Target, a zinc finger protein from Streptomycetaceae: MLHKMHAEYGDQGRSGPVARWHMVQDEKHVGLCGRDLPEDAATLDSTEWGRTEEPCCRQCGVVWFQSVPFLADEHDRSSYLNK

Starting design, a 94-residue minibinder: SNLSPREVIREGERLRNRLLAEVDSLTKEEFVRTIDEVIELAESLPDIERVRKTIEFLRDYRNVSPKAVSNAAFVLMKPINLLIKVAEEEIAAQ

Computed backbone of the complex, before any changes:
């Protein structure tokens, strides 16, 4: 399982700032929280989780950490995520 | 840095509870101090790969932007949980 951060936008859409970051599995376009996200949403590497100034979806964080243990999963997949 | 595994568990639970209570109001200074407290817990545990990598993560995480602190503070629950688990494994091995 591979994860990336995907943007949720506010009322101004992509012209405005990122309203919230969501964690998304594989090539999906739905946050782990269940929210649908634009197919062309901005993305960040999963290692940026917690480092952004914009809010990170806490429900995505809960689900991600339950399914991807701290350190072990990142180390098992880091070579694949870095191309 | 000479905490017993039971003391690591107790202090880890205390830090986790404090973070849960304060995540949205934590200053950068308090965040960095909390990270340093977690590093001290890690330094009391065996020098194994999981513990070393946790320390490396924590040292890097001290550098997050002040504006990211509430997001980053929520993330700290996970390294604390790992350290508690290592301490529990140490107790079980005795």
């Amino acid at each position: 399982m591979l994860h990336k951060m995907h943007a949720e936008y506010g009322d101004q859409g992509r012209s405005g700032p990122v309203a919230r970051w969501h964690m998304v599995q594989d090539e999906k376009h739905v946050g782990l929280c269940g929210r649908d996200l634009p197919e062309d949403a901005a993305t960040l590497d999963s290692t940026e989780w917690g480092r952004t100034e914009e809010p990170c979806c806490r429900q995505c964080g809960v689900v991600w950490f339950q399914s991807v243990p701290f350190l072990a999963d990142e180390h098992d997949r880091s070579s694949y995520l870095n191309k | 840095s000479n905490l017993s595994p039971r003391e690591v568990i107790r202090e880890g639970e205390r830090l986790r509870n404090r973070l849960l209570a304060e995540v949205d109001s934590l200053t950068k200074e308090e965040f960095v101090r909390t990270i340093d407290e977690v590093i001290e817990l890690a330094e009391s545990l065996p020098d194994i790969e999981r513990v070393r990598k946790t320390i490396e993560f924590l040292r890097d995480y001290r550098n997050v932007s002040p504006k990211a602190v509430s997001n980053a503070a929520f993330v700290l629950m996970k390294p604390i949980n790992l350290l508690i688990k290592v301490a529990e494994e140490e107790i079980a091995a005795q």

The site took in a target loop from Trp49 to Cys56, a helix bearing Arg58 and Phe65, and a loop holding Phe70. The binder met it mainly with helices 3 and 4. All complexes were modelled, and all binding outcomes were predicted from them, not measured. Each mutant was made from the best binder so far, the parent, and compared with it.

The first swap was proline 79 to alanine, in helix 4, where the proline rested on target Phe70. Here the swap raised predicted binding sharply, and the mutant became the parent. Ala79 still met Phe70. Binder Arg16 and Leu20 reached target Phe65, and binder Lys53 left target Leu71 for a salt bridge with Asp73, while a salt bridge to target Arg51 and a hydrogen bond to target Trp49 were lost. Proline lacks a backbone NH, so alanine probably let the helix settle more regularly.

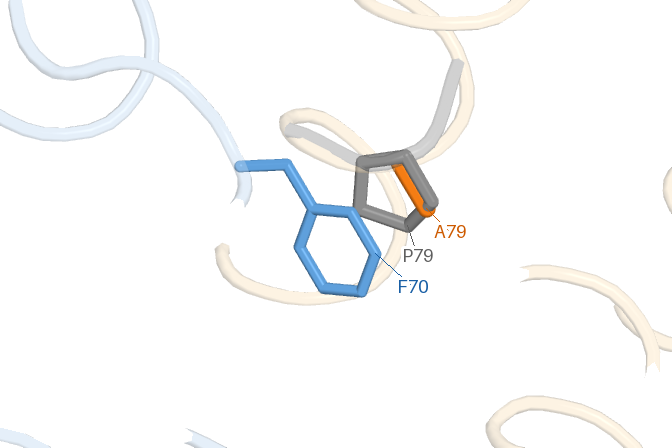
Proline 79 to alanine beside target Phe70, with the old side chain gray, the new one orange and target residues blue. Only one of the repeated predictions is pictured each time, with dashes for its possible hydrogen bonds; a bond that most other predictions lack is treated as absent in the text.

Arginine 16 to tryptophan changed a helix 1 residue that lay against target Phe65. The binder bearing it was predicted to fall far below the parent. No reliable complex emerged; perhaps the rigid indole could not fit where flexible arginine had.

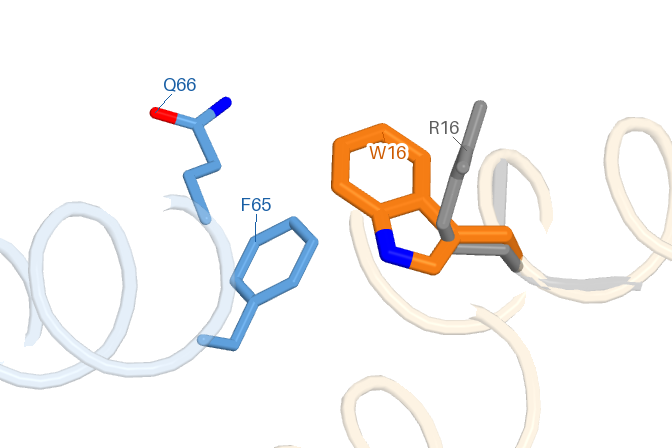
Arginine 16 to tryptophan, overlaid on the parent's pose, near target Phe65 and Gln66.

The next mutant combined lysine 53 to aspartate in helix 3 with phenylalanine 74 to tryptophan and methionine 77 to valine in helix 4. Lys53 had paired with target Asp73, Phe74 had covered target Arg58, Gly61, Val62 and Phe65, and Met77 had touched that same Phe65. For this binder, the swaps greatly hindered modelled binding. Its placement was uncertain. Repulsion from Asp73 was plausible, but no swap was isolated.

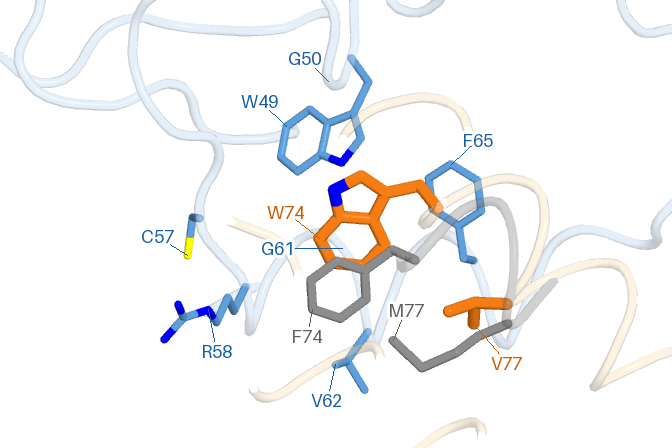
Phenylalanine 74 to tryptophan and methionine 77 to valine, near target Arg58, Gly61, Val62 and Phe65.

Glutamate 43 to lysine, tyrosine 61 to methionine and leucine 82 to phenylalanine fell in helices 2, 3 and 4. Glu43 had no lasting target contact, Tyr61 leaned on target Arg51, and Leu82 on target Phe70. With these in place, the binder was predicted to outbind the parent, and all three were carried forward. Lys43 stayed uninvolved, Phe82 kept Phe70, and Met61 met target Tyr80. Binder Lys53, Phe57 and Asp60 gained target Asp76, Tyr80 and Ser79, respectively. The wider hold on the target's tail probably helped, though no single swap could be credited.

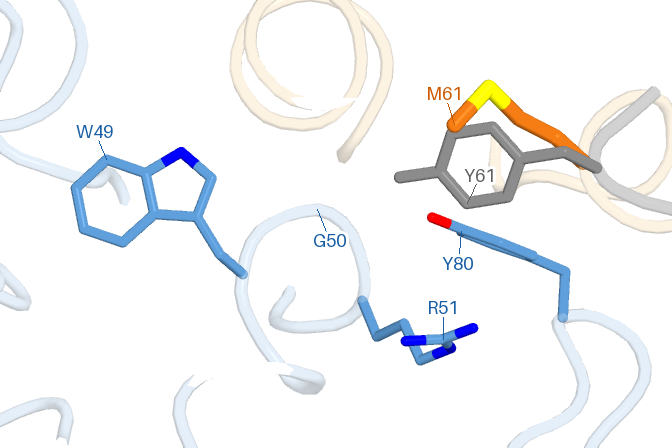
Tyrosine 61 to methionine, with target Trp49, Gly50, Arg51 and Tyr80.

Methionine 61 to proline altered the residue now lying on target Tyr80. Given this swap, binding was expected to be greatly diminished. The binder could not be placed with confidence, likely because proline disrupted helix 3.

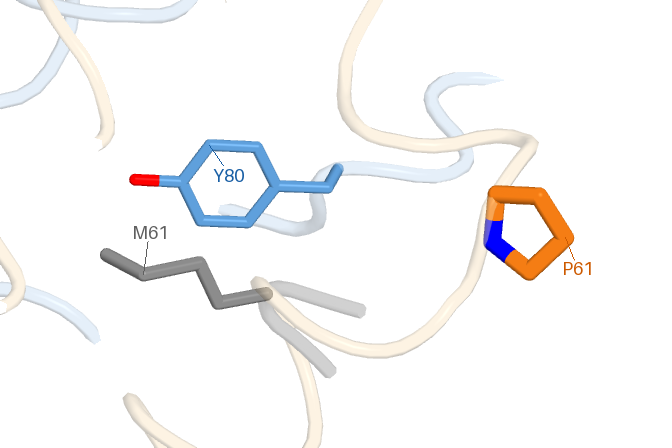
Methionine 61 to proline, overlaid on the parent's pose, beside target Tyr80.

Valine 23 to isoleucine, lysine 53 to glutamate and phenylalanine 74 to tryptophan came together. Val23, in a loop, had grazed target Arg58, Lys53 had bridged target Asp73 and Asp76, and Phe74 had sat on the target helix. All told, this mutant bound far more weakly in the model. Ile23 still only brushed Arg58, Glu53 made neither salt bridge, and Trp74 shifted toward target Trp49 and Trp64, while binder Asn71 lost its hydrogen bond to Trp49. The reversed charge, the larger ring or both could have been responsible.

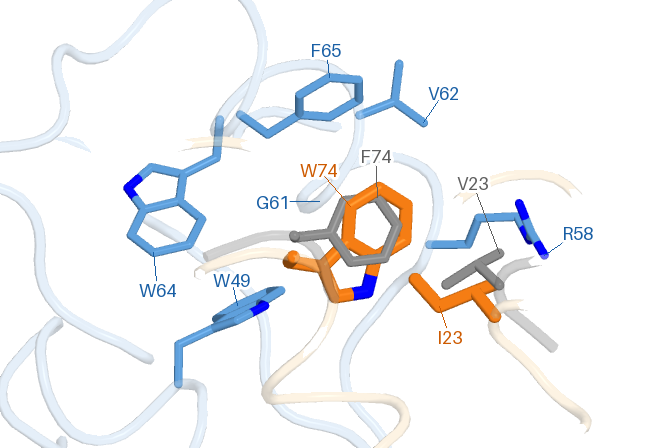
Phenylalanine 74 to tryptophan and valine 23 to isoleucine, near target Trp49, Arg58, Trp64 and Phe65.

Lysine 78 to tryptophan replaced a helix 4 residue that lay along target Trp64, Phe65 and Phe70 and hydrogen-bonded to the backbone of target Val68 and Pro69. Here the swap lowered predicted binding steeply. Trp78 touched more of the target but lost the Pro69 bond. Binder Leu20 left Phe65, Lys53 lost its bridge to target Asp76, and Asn71 traded target Trp49 for Gly50 and Thr52. The bulky ring seemed to have shifted the wider interface.

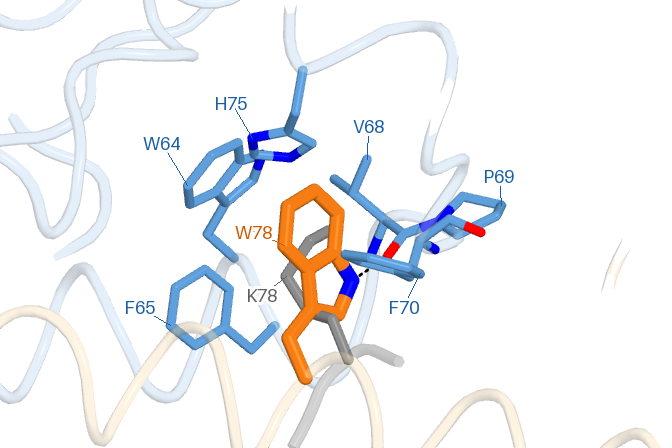
Lysine 78 to tryptophan among target Trp64, Phe65, Val68, Pro69, Phe70 and His75.

Leucine 41 to valine shortened a helix 2 residue with no regular target partner. The binder bearing it was predicted to perform like the parent, which was kept. Val41 found no partner either, probably explaining the indifference.

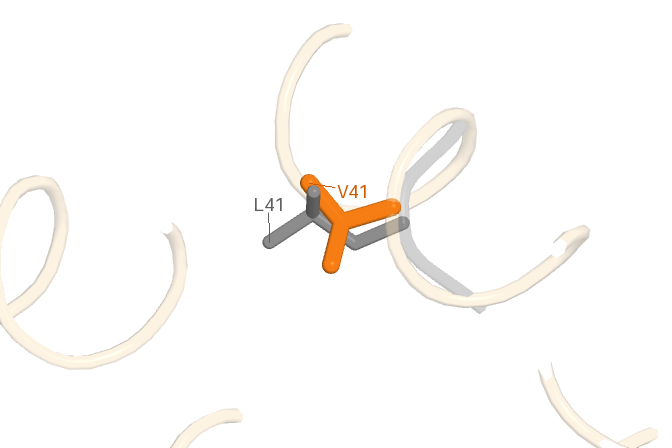
Leucine 41 to valine, with no target residue close enough to draw.

Arginine 50 to glutamate reversed a helix 3 charge that made no steady contact with the target. For this binder, the swap was roughly neutral in predicted binding and was not retained. Glu50 also stayed unengaged, so its charge presumably mattered little.

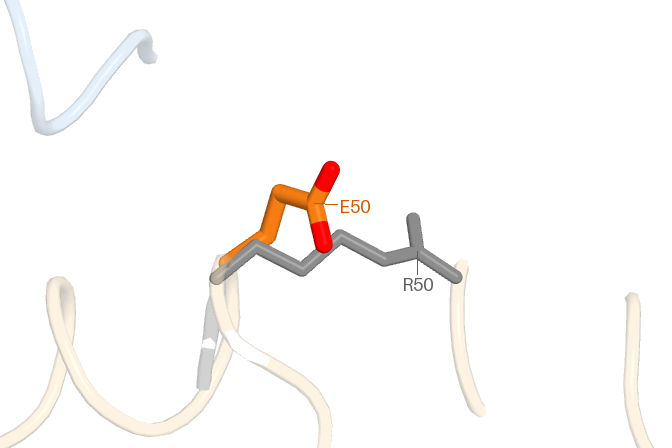
Arginine 50 to glutamate, with no target residue near enough to show.

Phenylalanine 74 to tyrosine added a hydroxyl to the ring covering target Arg58, Gly61, Val62 and Phe65. With it in place, the modelled binder appeared to match the parent, which stayed. Tyr74 kept all those partners but Arg58, suggesting that the shared six-membered ring did the work.

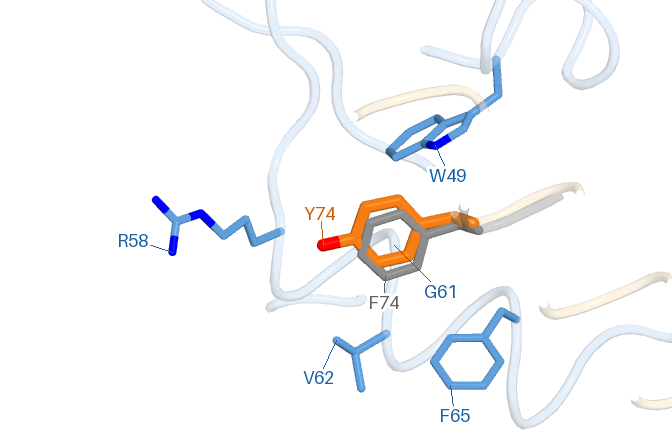
Phenylalanine 74 to tyrosine, near target Arg58, Gly61, Val62 and Phe65.

Aspartate 60 to glutamate in helix 3 was joined by alanine 72 to lysine and valine 75 to glutamine in helix 4. Asp60 had hydrogen-bonded to target Ser79 and the Tyr80 backbone, Ala72 had sat against target Gly50, and Val75 against target Trp49 and Trp64. Given these swaps, much poorer binding was expected. No dependable pose was found. Lysine may have crowded a close approach, and glutamine may have been too polar for the tryptophans.

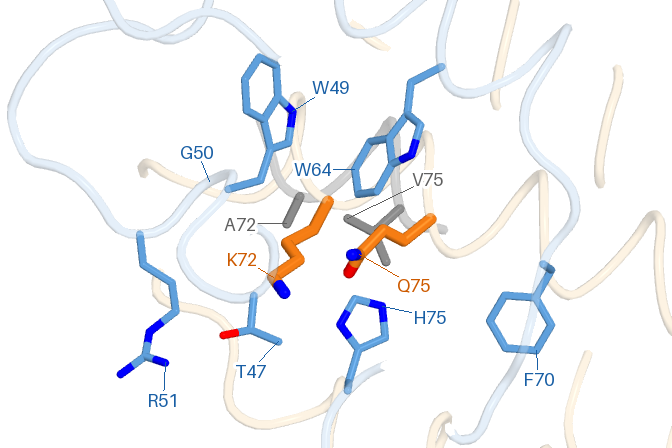
Valine 75 to glutamine and alanine 72 to lysine, near target Trp49, Gly50 and Trp64.

Methionine 61 to isoleucine revisited the contact with target Tyr80. All told, this mutant was computed to bind about as well as the parent, and methionine stayed. Ile61 still touched Tyr80, although binder Phe57 no longer did. Another hydrophobic side chain apparently served, provided it left the helix intact.

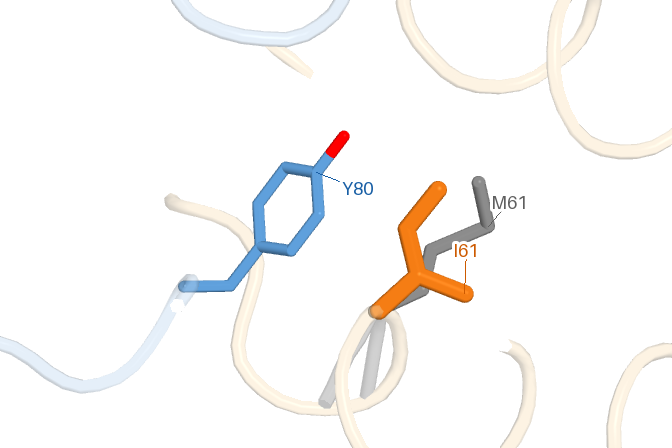
Methionine 61 to isoleucine beside target Tyr80.

Lysine 78 to isoleucine changed the residue spanning the target's aromatic cluster and the Val68 and Pro69 backbone. Here the swap lowered predicted binding. Ile78 kept the aromatic contacts and touched Val68, and binder Val23 settled on target Arg58, but both backbone hydrogen bonds vanished. Packing alone seemed unable to replace the amine, though isoleucine cost less than bulkier tryptophan had.

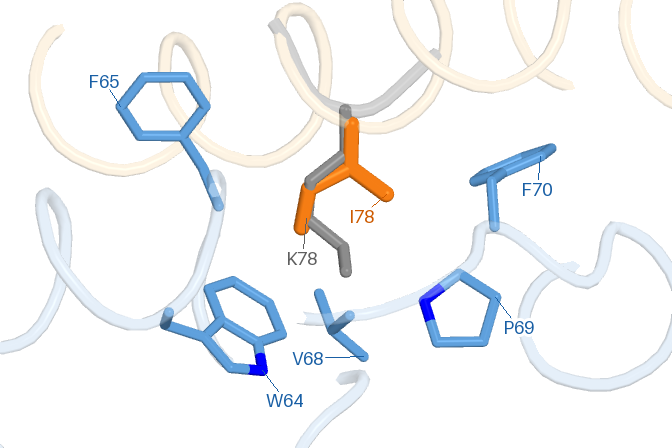
Lysine 78 to isoleucine among target Trp64, Phe65, Val68, Pro69 and Phe70.

Phenylalanine 74 to histidine exchanged the ring lying on the target helix. The binder bearing it underperformed the parent in the prediction. His74 kept target Gly61 and Phe65 and hydrogen-bonded to Trp49, but let go of Arg58 and Val62. Binder Asn71 lost its own bond to Trp49, while binder Val23 and Asp24 closed on Arg58. The smaller, more polar ring probably covered this patch less well.

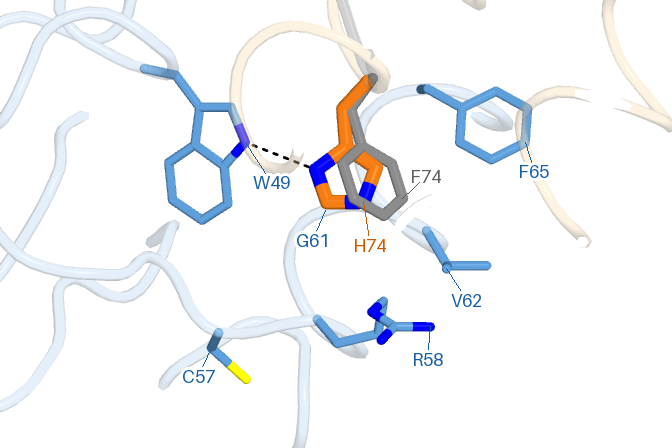
Phenylalanine 74 to histidine, near target Trp49, Arg58, Gly61, Val62 and Phe65.

Aspartate 60 to glutamate, alanine 72 to lysine and valine 75 to glutamate changed the residues facing the target's Ser79 and Tyr80, its Gly50, and its Trp49 and Trp64. For this binder, the set severely hindered predicted binding. The model gave no trustworthy arrangement. Burying charges at positions 72 and 75 may have been costly, but their effects could not be separated.

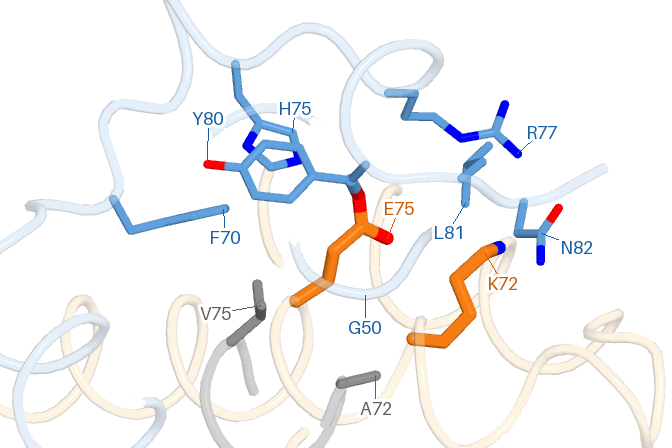
Valine 75 to glutamate and alanine 72 to lysine, with target Gly50, Phe70, His75 and Tyr80.

Alanine 68 to leucine, asparagine 71 to leucine and lysine 78 to leucine all lay in helix 4. Ala68 had touched target Arg51, Asn71 had touched target Cys56 and hydrogen-bonded to Trp49 and Arg58, and Lys78 had held the target's Val68 and Pro69 backbone. With the leucines in place, the modelled binder appeared to fall far short of the parent. Its position was unresolved. Leucine side chains cannot hydrogen-bond, a likely cost at 71 and 78, though crowding at 68 was also possible.

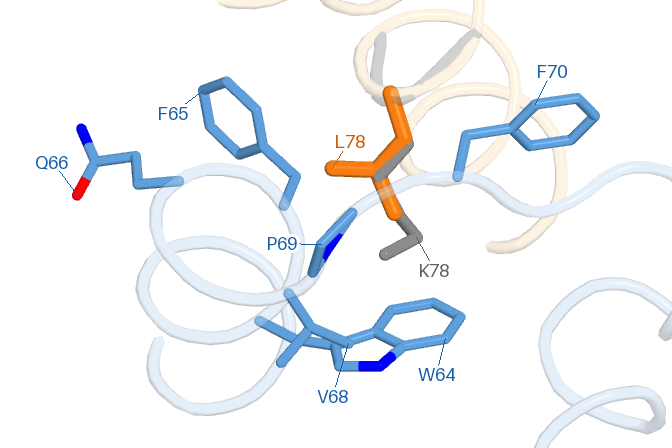
Lysine 78 to leucine, overlaid on the parent's pose, near target Trp64, Phe65, Val68, Pro69 and Phe70.

Aspartate 60 to glutamate, on its own, lengthened the side chain bonded to target Ser79 and Tyr80. Given this swap, the model expected diminished binding. Glu60 kept only the Ser79 hydrogen bond, binder Lys53 lost target Asp76, and binder Asn63 lost Tyr80. The extra methylene probably spoiled a close fit. The drop was smaller than in either triple mutant containing this swap, implying that the changes at 72 and 75 had together done further harm.

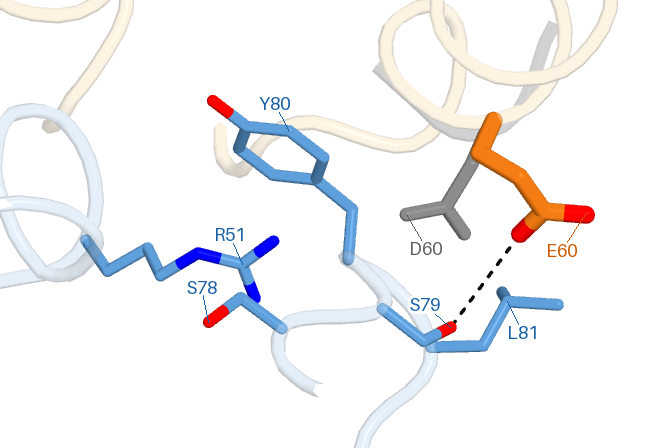
Aspartate 60 to glutamate, near target Ser78, Ser79, Tyr80 and Leu81.

The best design carried proline 79 to alanine, glutamate 43 to lysine, tyrosine 61 to methionine and leucine 82 to phenylalanine. Its interface was confidently modelled, and it was predicted to bind far better than the start.

Final sequence: SNLSPREVIREGERLRNRLLAEVDSLTKEEFVRTIDEVIELAKSLPDIERVRKTIEFLRDMRNVSPKAVSNAAFVLMKAINFLIKVAEEEIAAQ

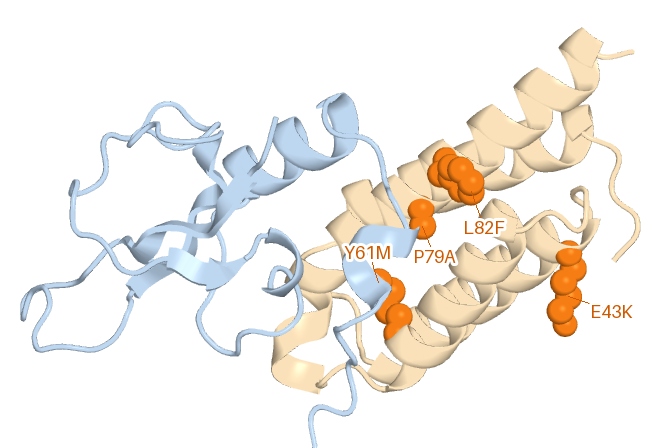
The whole final complex, with the target pale blue, the binder pale orange and side chains that differ from the start as orange spheres.

The predictions favored a binder whose helix 4 fitted closely against the target's aromatic residues, Trp49, Trp64, Phe65 and Phe70. That meant alanine rather than proline at binder position 79, phenylalanine or tyrosine at 74, and lysine at 78, slim enough to lie among the rings while bonding to the backbone beyond. Small Ala72, nonpolar Val75 and hydrogen-bonding Asn71 also looked worth keeping, though only combined swaps tested them.

Along helix 3, the predictions favored holding the target's tail with short aspartate at 60, methionine or isoleucine at 61, and probably a positive charge at 53 opposite target Asp73 and Asp76. Binder positions 41 and 50 tolerated the swaps tried. The things to avoid were proline at 61 or 79, tryptophan at 16 or 78, histidine at 74, and trading a hydrogen-bonding side chain for packing alone.